An antibody Fv against Helicobacter virulence-associated protein 2

The surface this antibody covered on Helicobacter virulence-associated protein 2 was mostly helical, with hydrophobic side chains lying among charged and polar ones. All structures and binding changes here were computed, with each variant judged by its predicted interface, and none was measured.

The target sequence was: MKNRKALNFDLSTNELKKHFNSTAEAYSQIKIFMIENGFEHRQYSGYISKEPMNEREITKLVRKLNKQLSWLSTCVLNFDVTDIGEQHDLTHLLTGKKSKIAEFEISNESNEAKKTELIRKHR

The starting antibody was: VH: QVQLVQSGAEVKKPGSSVKVSCKASGYDFNDRTISWVRQAPGQGLEYLGIIITLDDSPNYNEKFKGRVTITADKSTSTAYMELSSLRSEDTAVYYCARIVFLAPPGDDEGDVWGQGTMVTVSS VL: DVVMTQSPLSLPVTLGQPASISCRSSQSFLDSDDFAFLYWFQQRPGQSPRRLIYEGSNRFSGVPDRFSGSGSGTDFTLKISRVEAEDVGVYYCMQVHFSNTTFGQGTKLEIK

Predicted structure:
Amino acid sequence: MKNRKALNFDLSTNELKKHFNSTAEAYSQIKIFMIENGFEHRQYSGYISKEPMNEREITKLVRKLNKQLSWLSTCVLNFDVTDIGEQHDLTHLLTGKKSKIAEFEISNESNEAKKTELIRKHR
Amino acid sequence: QVQLVQSGAEVKKPGSSVKVSCKASGYDFNDRTISWVRQAPGQGLEYLGIIITLDDSPNYNEKFKGRVTITADKSTSTAYMELSSLRSEDTAVYYCARIVFLAPPGDDEGDVWGQGTMVTVSS
Amino acid sequence: DVVMTQSPLSLPVTLGQPASISCRSSQSFLDSDDFAFLYWFQQRPGQSPRRLIYEGSNRFSGVPDRFSGSGSGTDFTLKISRVEAEDVGVYYCMQVHFSNTTFGQGTKLEIK
């Protein structure tokens, strides 16, 4: 029912300049709001919730954002939310192996099948 | 134990600048905000601004724009507030604080205030 | 700029009696009770401020239920149903809105 949420948006630079000397202040206000409301910043204008959220929670948050940032409605070009599935770290496929396989084996092999070699290994 | 420890008292002449440090310990300094508040002797509280500590993203009270600079150094877990063009009216105790303002309290460990830094501006 | 005006500025109260503090904002950034971006702080003598009430009416954890907040728009009230000796201090309202975040001038509560 609940998934982590990704928020992405685009703002009109021309409309922002009507409200701010530097458009950086607009993005700073959004970032402060998002950080305080349990999101982490991604590349571009993307934010991802640290915890899963239902549709009511994300809708309430977006309405709160709009009230906190009185300039936002005239400057936003689009604003969307996406449910995030499971994320996988594939860095090792580009740079080499990491020891996560050993941790993963311990987690998966703590079951009945490998009692003595549980460490993952007594090799 | 969560702590904010500020730099020591300062005596400054009018027209100079002061830079107060605020070192955090006992929590993850990154992905958080630090706010700055001052209190003149026998007077009320005054809000200076806020910063996201990870990427040095500040927002300033309009009254102090142009004179206040808030920064953060994630490598030392330290936030800074610099006030320039000092006047006698800037004589105050300056506080840093970890306060979440834009959301209701959640998993936060509550408000954390620094001990305050007395800045005296005199001829 | 936003001005937050508190009344009264000095409030002597007999132990066990109620107290009421008013806060008025010169400008509303608060369009509904659901998002009243207004806080109440308490500063005991010689201590750092602490939050009492968030979003107009919600108590922070550890704040006694004798404290209550109400109001909307530009007018807000903090009430203490029965004042205790430990309630001595200065009370501040604060409207939270980025560059316009502003404290009231404070109300000093004293036991007479």

Numbering ran sequentially along each chain, without an antibody numbering scheme. At the outset, the heavy-chain loops mainly covered the target stretch from S28 to N37, and the light-chain loops mainly covered target K60 to L69. Each trial was built on the best design so far.

Trial 1 combined heavy-chain N59W in CDR-H2 with light-chain F98S in CDR-L3. Against the starting design, the variant was predicted to bind far more weakly. Heavy-chain N59 had only grazed the target, whereas light-chain F98 had rested against target Q29, I32, Q68 and L69. The variant had no reliable docked position. Losing the aromatic ring was a plausible cause, but the bulky new tryptophan could also have contributed.

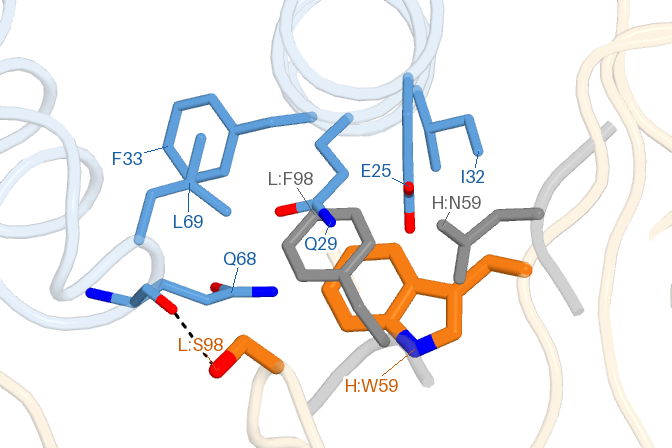
Heavy-chain N59W and light-chain F98S are shown with target Q29, I32, Q68 and L69, with old side chains in gray, new ones in orange and target residues in blue. Each close-up shows one of several predicted models, with close polar atoms joined by dashes; the discussion ignores those that don't recur across predictions.

Trial 2 made light-chain S32Y in CDR-L1. For this variant, predicted affinity fell steeply. The serine had just brushed target K67, and with tyrosine the complex could not be modelled confidently. A large ring may have been hard to accommodate there, although no dependable contacts were available to confirm that.

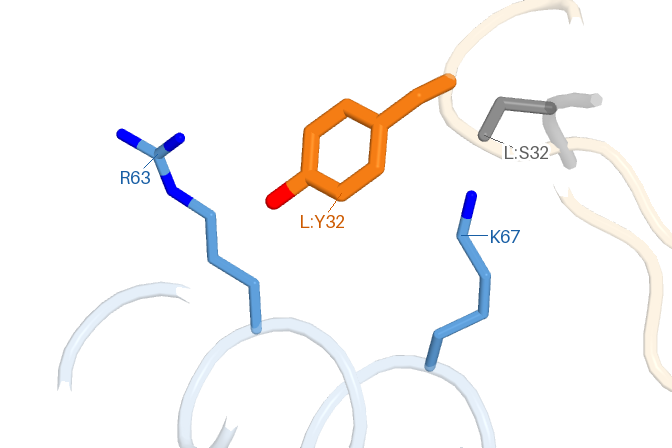
Light-chain S32Y is shown with target R63 and K67.

Trial 3 made heavy-chain A103Q in CDR-H3. Computed affinity after this substitution was greatly reduced. The alanine had sat against target N37, while the glutamine variant's placement was uncertain. Perhaps a space suited to a methyl group could not take a longer, polar side chain.

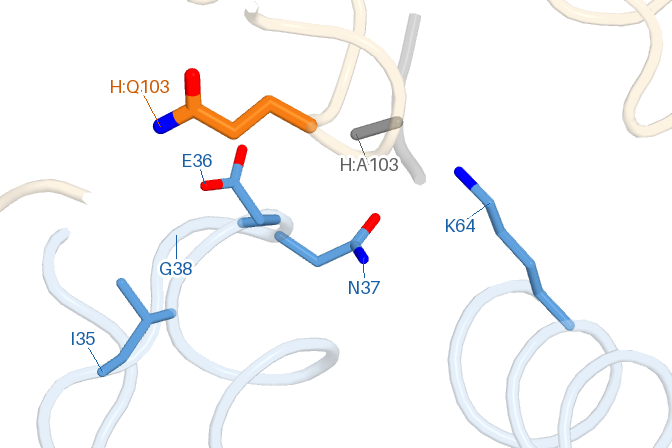
Heavy-chain A103Q is shown with target E36, N37 and G38.

Trial 4 made heavy-chain L102E in the same loop. Relative to the best design so far, it severely weakened the predicted association. The leucine had lain against target I32, F33 and E36, with backbone hydrogen bonds to target E36 and K64. No trustworthy pose emerged with glutamate. Its charge was probably ill suited to a partly hydrophobic site beside an acidic residue.

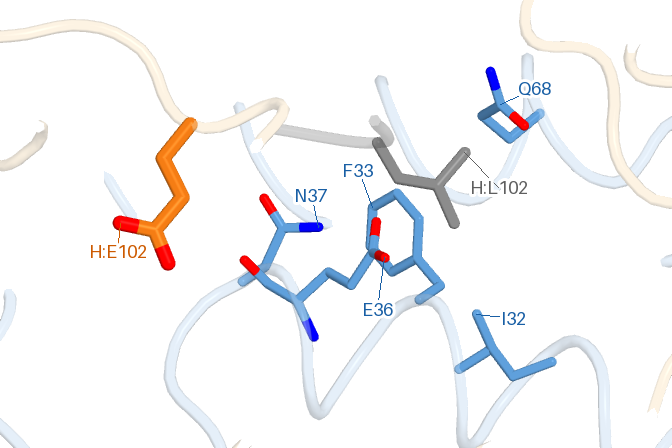
Heavy-chain L102E is laid onto the earlier pose, beside target I32, F33 and E36.

Trial 5 paired heavy-chain I52R in CDR-H2 with light-chain D31E in CDR-L1. This variant was expected to bind more weakly than the best design so far. The isoleucine had contacted target K31, I32 and I35, and the aspartate had scarcely reached target K67. The new contacts were uncertain. Arginine may have been repelled by target K31, but neither substitution was tested alone.

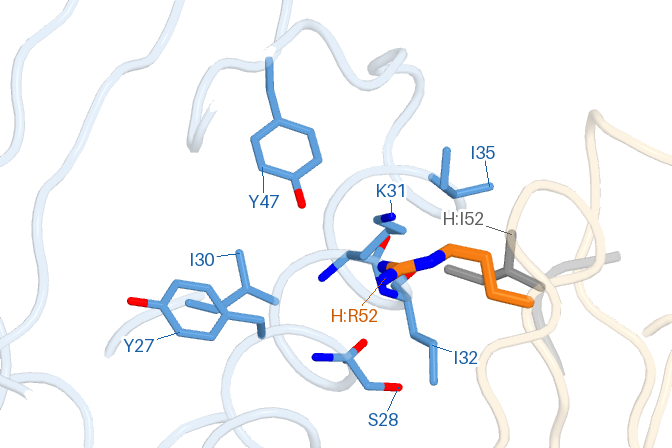
Heavy-chain I52R is laid onto the earlier pose, beside target K31, I32 and I35.

Trial 6 combined heavy-chain I50D and D55Y, both in CDR-H2. Modelled affinity fell sharply. The isoleucine had leaned on target I32, and the original aspartate had formed a salt bridge with target K31. The variant could not be placed with confidence. Putting a charge beside a hydrophobic residue could have hurt, as could giving up the charge pair.

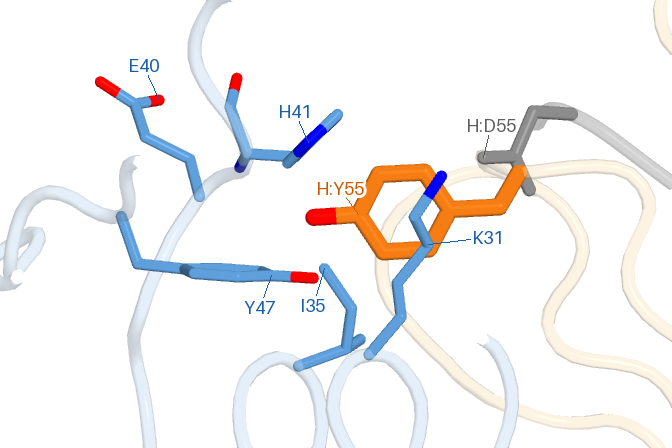
Heavy-chain D55Y is laid onto the earlier pose, beside target K31, I35 and H41.

Trial 7 joined heavy-chain T33K in CDR-H1 with light-chain V96H in CDR-L3. Predicted affinity afterwards was much reduced. The threonine had hydrogen-bonded to target E36, and the valine had made a backbone hydrogen bond to target Q68. Although lysine might seem a natural partner for glutamate, no convincing complex resulted. Either larger side chain may have crowded a close polar contact.

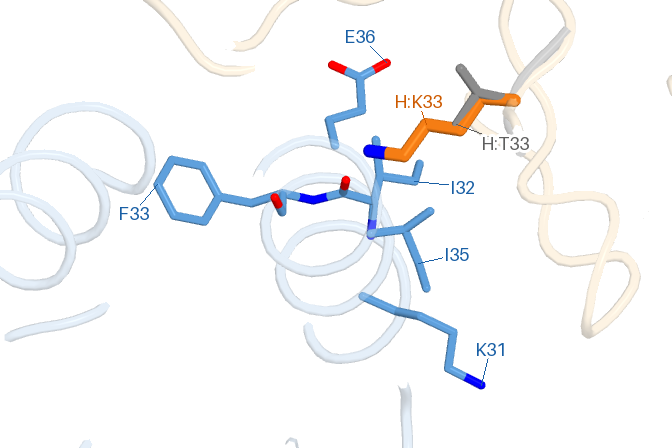
Heavy-chain T33K is laid onto the earlier pose, beside target I32, I35 and E36.

Trial 8 made heavy-chain F101L in CDR-H3. Relative to the starting design, it strengthened the predicted association and was carried forward. Phenylalanine and leucine both made a backbone hydrogen bond to target E36, so the contacts did not explain the gain.

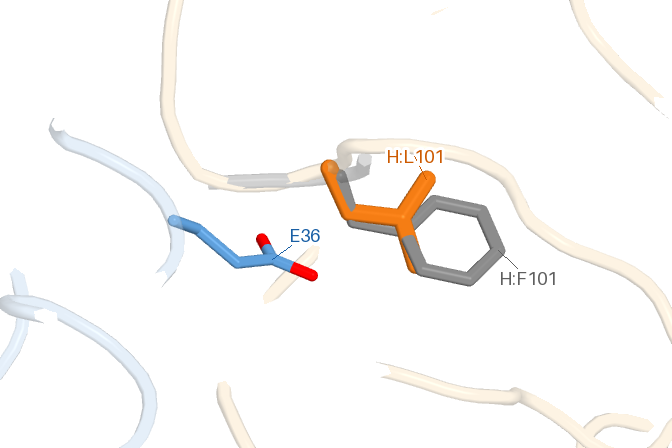
Heavy-chain F101L is shown with target E36.

Trial 9 combined heavy-chain I52F with light-chain F35Q in CDR-L1. Against the new best design, the variant was predicted to bind far more weakly. The isoleucine had met target K31, I32 and I35, while the light-chain ring had lain along target K60, K64 and K67. The variant's binding position was unresolved. Crowding in CDR-H2 and lost packing along the lysines were both possible explanations.

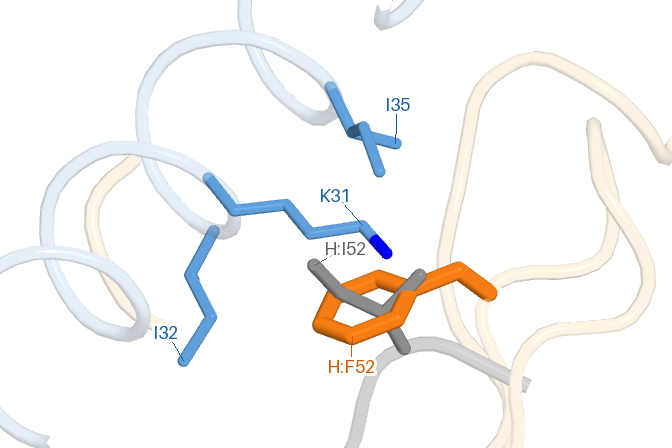
Heavy-chain I52F is shown with target K31, I32 and I35.

Trial 10 made heavy-chain L102F. Predicted affinity rose, and the substitution was kept. In the preceding design, leucine had touched target I32, F33, E36 and Q68. Phenylalanine retained all but target F33, along with the backbone hydrogen bonds to target E36 and N37.

Elsewhere, heavy-chain N59 gained a hydrogen bond to target Q29, heavy-chain A103 met target E36, and light-chain H97 bonded to the backbone of target K67. Heavy-chain P58 lost its backbone hydrogen bond to target S28. Unlike glutamate, the ring kept this site hydrophobic, and it may have shifted how both chains sat.

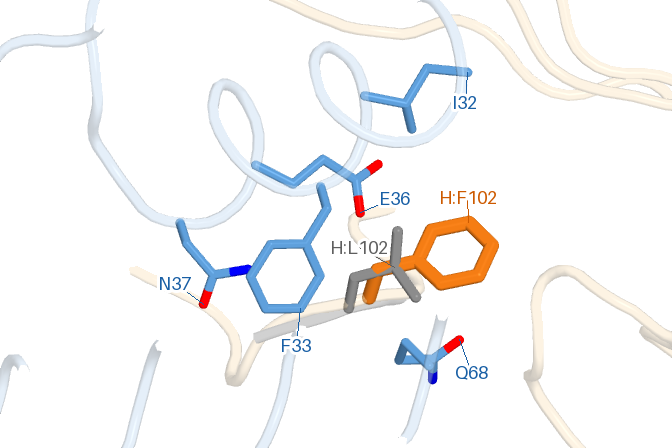
Heavy-chain L102F is shown with target I32, F33, E36, N37 and Q68.

Trial 11 combined light-chain D31Y and F35W. Computed affinity after the pair was greatly reduced. Tyrosine reached target S70, where aspartate had only grazed target K67. Tryptophan contacted target K67 and Q68, giving up the phenylalanine's contacts with target K60, R63 and K64. Heavy-chain F102 picked up target F33, but light-chain F37 lost target K67, and the hydrogen bonds gained in trial 10 disappeared. The larger rings seemed to disturb the fit, though their effects could not be separated.

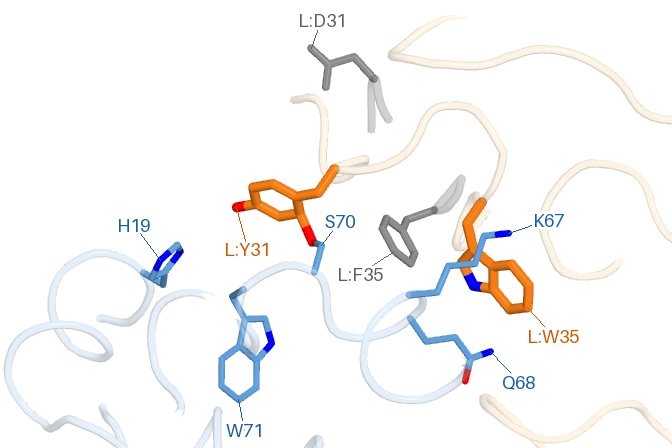
Light-chain D31Y and F35W are shown with target K67, Q68 and S70, with the old binder laid onto the new pose.

Trial 12 made light-chain F35R alone. It greatly weakened the modelled association. Where phenylalanine had spanned target K60, R63, K64 and K67, arginine found no consistent partner. The hydrogen bonds gained in trial 10 were again lost, as was the packing of heavy-chain T33 against target E36. A ring can lie along the hydrocarbon stems of basic residues, whereas another positive charge was probably repelled.

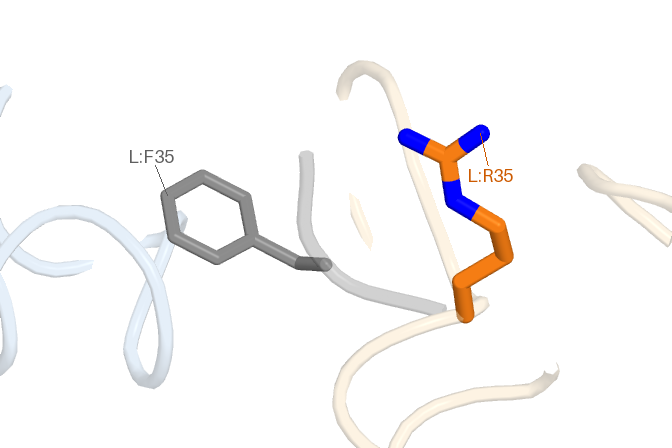
Light-chain F35R is shown with the old binder laid onto the new pose and no target residue near enough to draw.

Trial 13 made heavy-chain D55Q. The variant and the best design so far were predicted to bind about equally, so aspartate stayed. Glutamine remained against target K31 and replaced the salt bridge with hydrogen bonds to target K31 and H41. Heavy-chain S57 also bonded to that lysine. These bonds may have compensated for the lost charge pair.

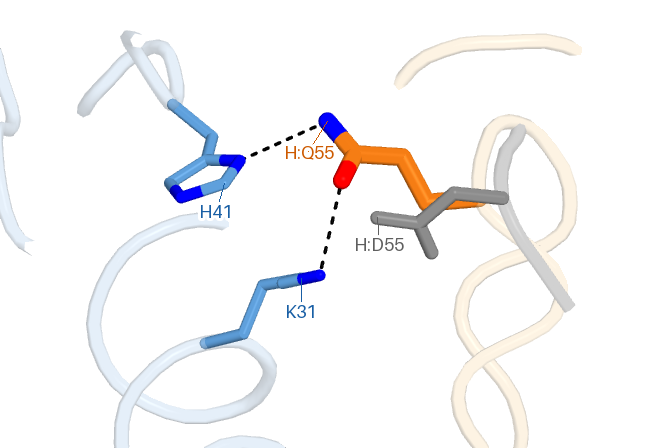
Heavy-chain D55Q is shown with target K31 and H41.

Trial 14 paired heavy-chain I52V and P58A in CDR-H2. Predicted affinity rose, and both were carried forward. The isoleucine had by then contacted only target K31 and I32, while the smaller valine also reached target I35. Alanine, like proline, merely skimmed target S28 and I32, but neighbouring heavy-chain S57 now rested on target S28. The loop may have settled more snugly, though neither substitution could be credited alone.

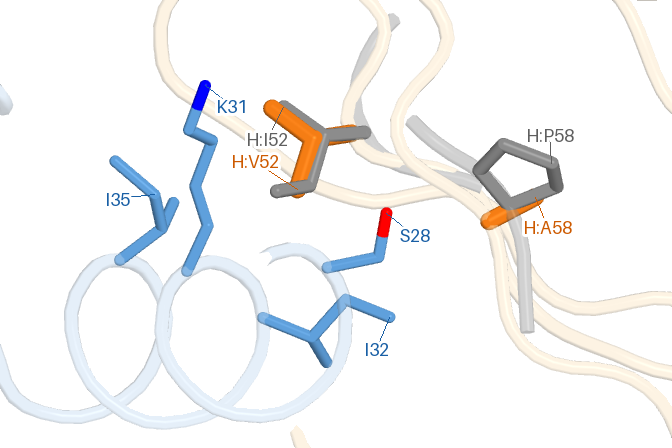
Heavy-chain I52V and P58A are shown with target S28, K31, I32 and I35.

Trial 15 made heavy-chain V100A in CDR-H3. Expected affinity was essentially unchanged, and valine stayed. Both side chains sat against target E36, suggesting that valine's extra bulk added little.

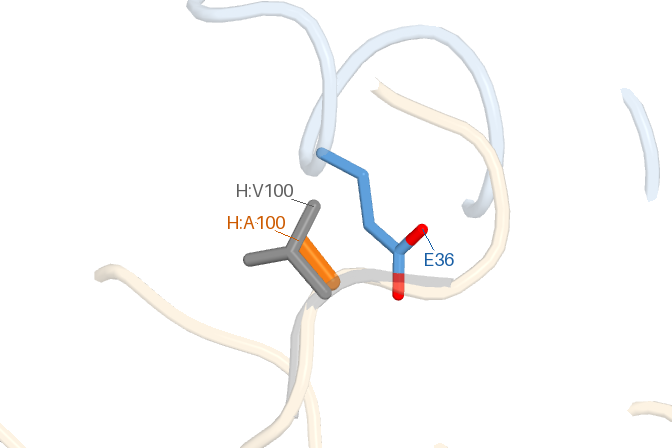
Heavy-chain V100A is shown with target E36.

The best design overall came from trial 14 and carried heavy-chain I52V, P58A, F101L and L102F, with the light chain unchanged. Its interface was modelled confidently, and it was predicted to bind far better than the start.

Its sequence was: VH: QVQLVQSGAEVKKPGSSVKVSCKASGYDFNDRTISWVRQAPGQGLEYLGIIVTLDDSANYNEKFKGRVTITADKSTSTAYMELSSLRSEDTAVYYCARIVLFAPPGDDEGDVWGQGTMVTVSS VL: DVVMTQSPLSLPVTLGQPASISCRSSQSFLDSDDFAFLYWFQQRPGQSPRRLIYEGSNRFSGVPDRFSGSGSGTDFTLKISRVEAEDVGVYYCMQVHFSNTTFGQGTKLEIK

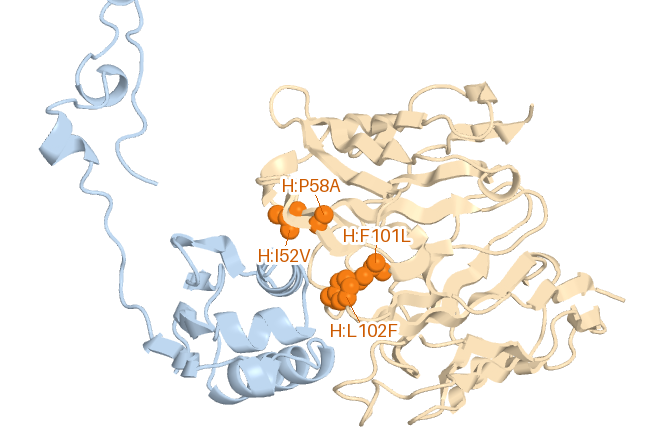
The whole final complex is shown with the target in pale blue, the binder in pale orange and the side chains that differ from the start as orange spheres.

Taken together, the predictions favored hydrophobic cover around target I32, supplied by heavy-chain I50, V52 and F102 and light-chain F98. They favored phenylalanine at light-chain 35 against the target's basic helix, where light-chain E55 also paired with target K64. Around target E36 and N37, they favored a design with hydrogen bonds from heavy-chain T33 and the CDR-H3 backbone, leucine at heavy-chain 101 and a small residue at heavy-chain 103. Heavy-chain 55 accepted aspartate or glutamine, and heavy-chain 100 accepted valine or alanine.

The clearest things to avoid, on these predictions, were negative charge at heavy-chain 102, positive charge at light-chain 35, and added bulk at heavy-chain 103 or light-chain 32. Evidence from paired substitutions was less certain, but it favored a compact aliphatic residue at heavy-chain 52, alanine at heavy-chain 58, and leaving heavy-chain T33, heavy-chain I50 and light-chain F98 in place.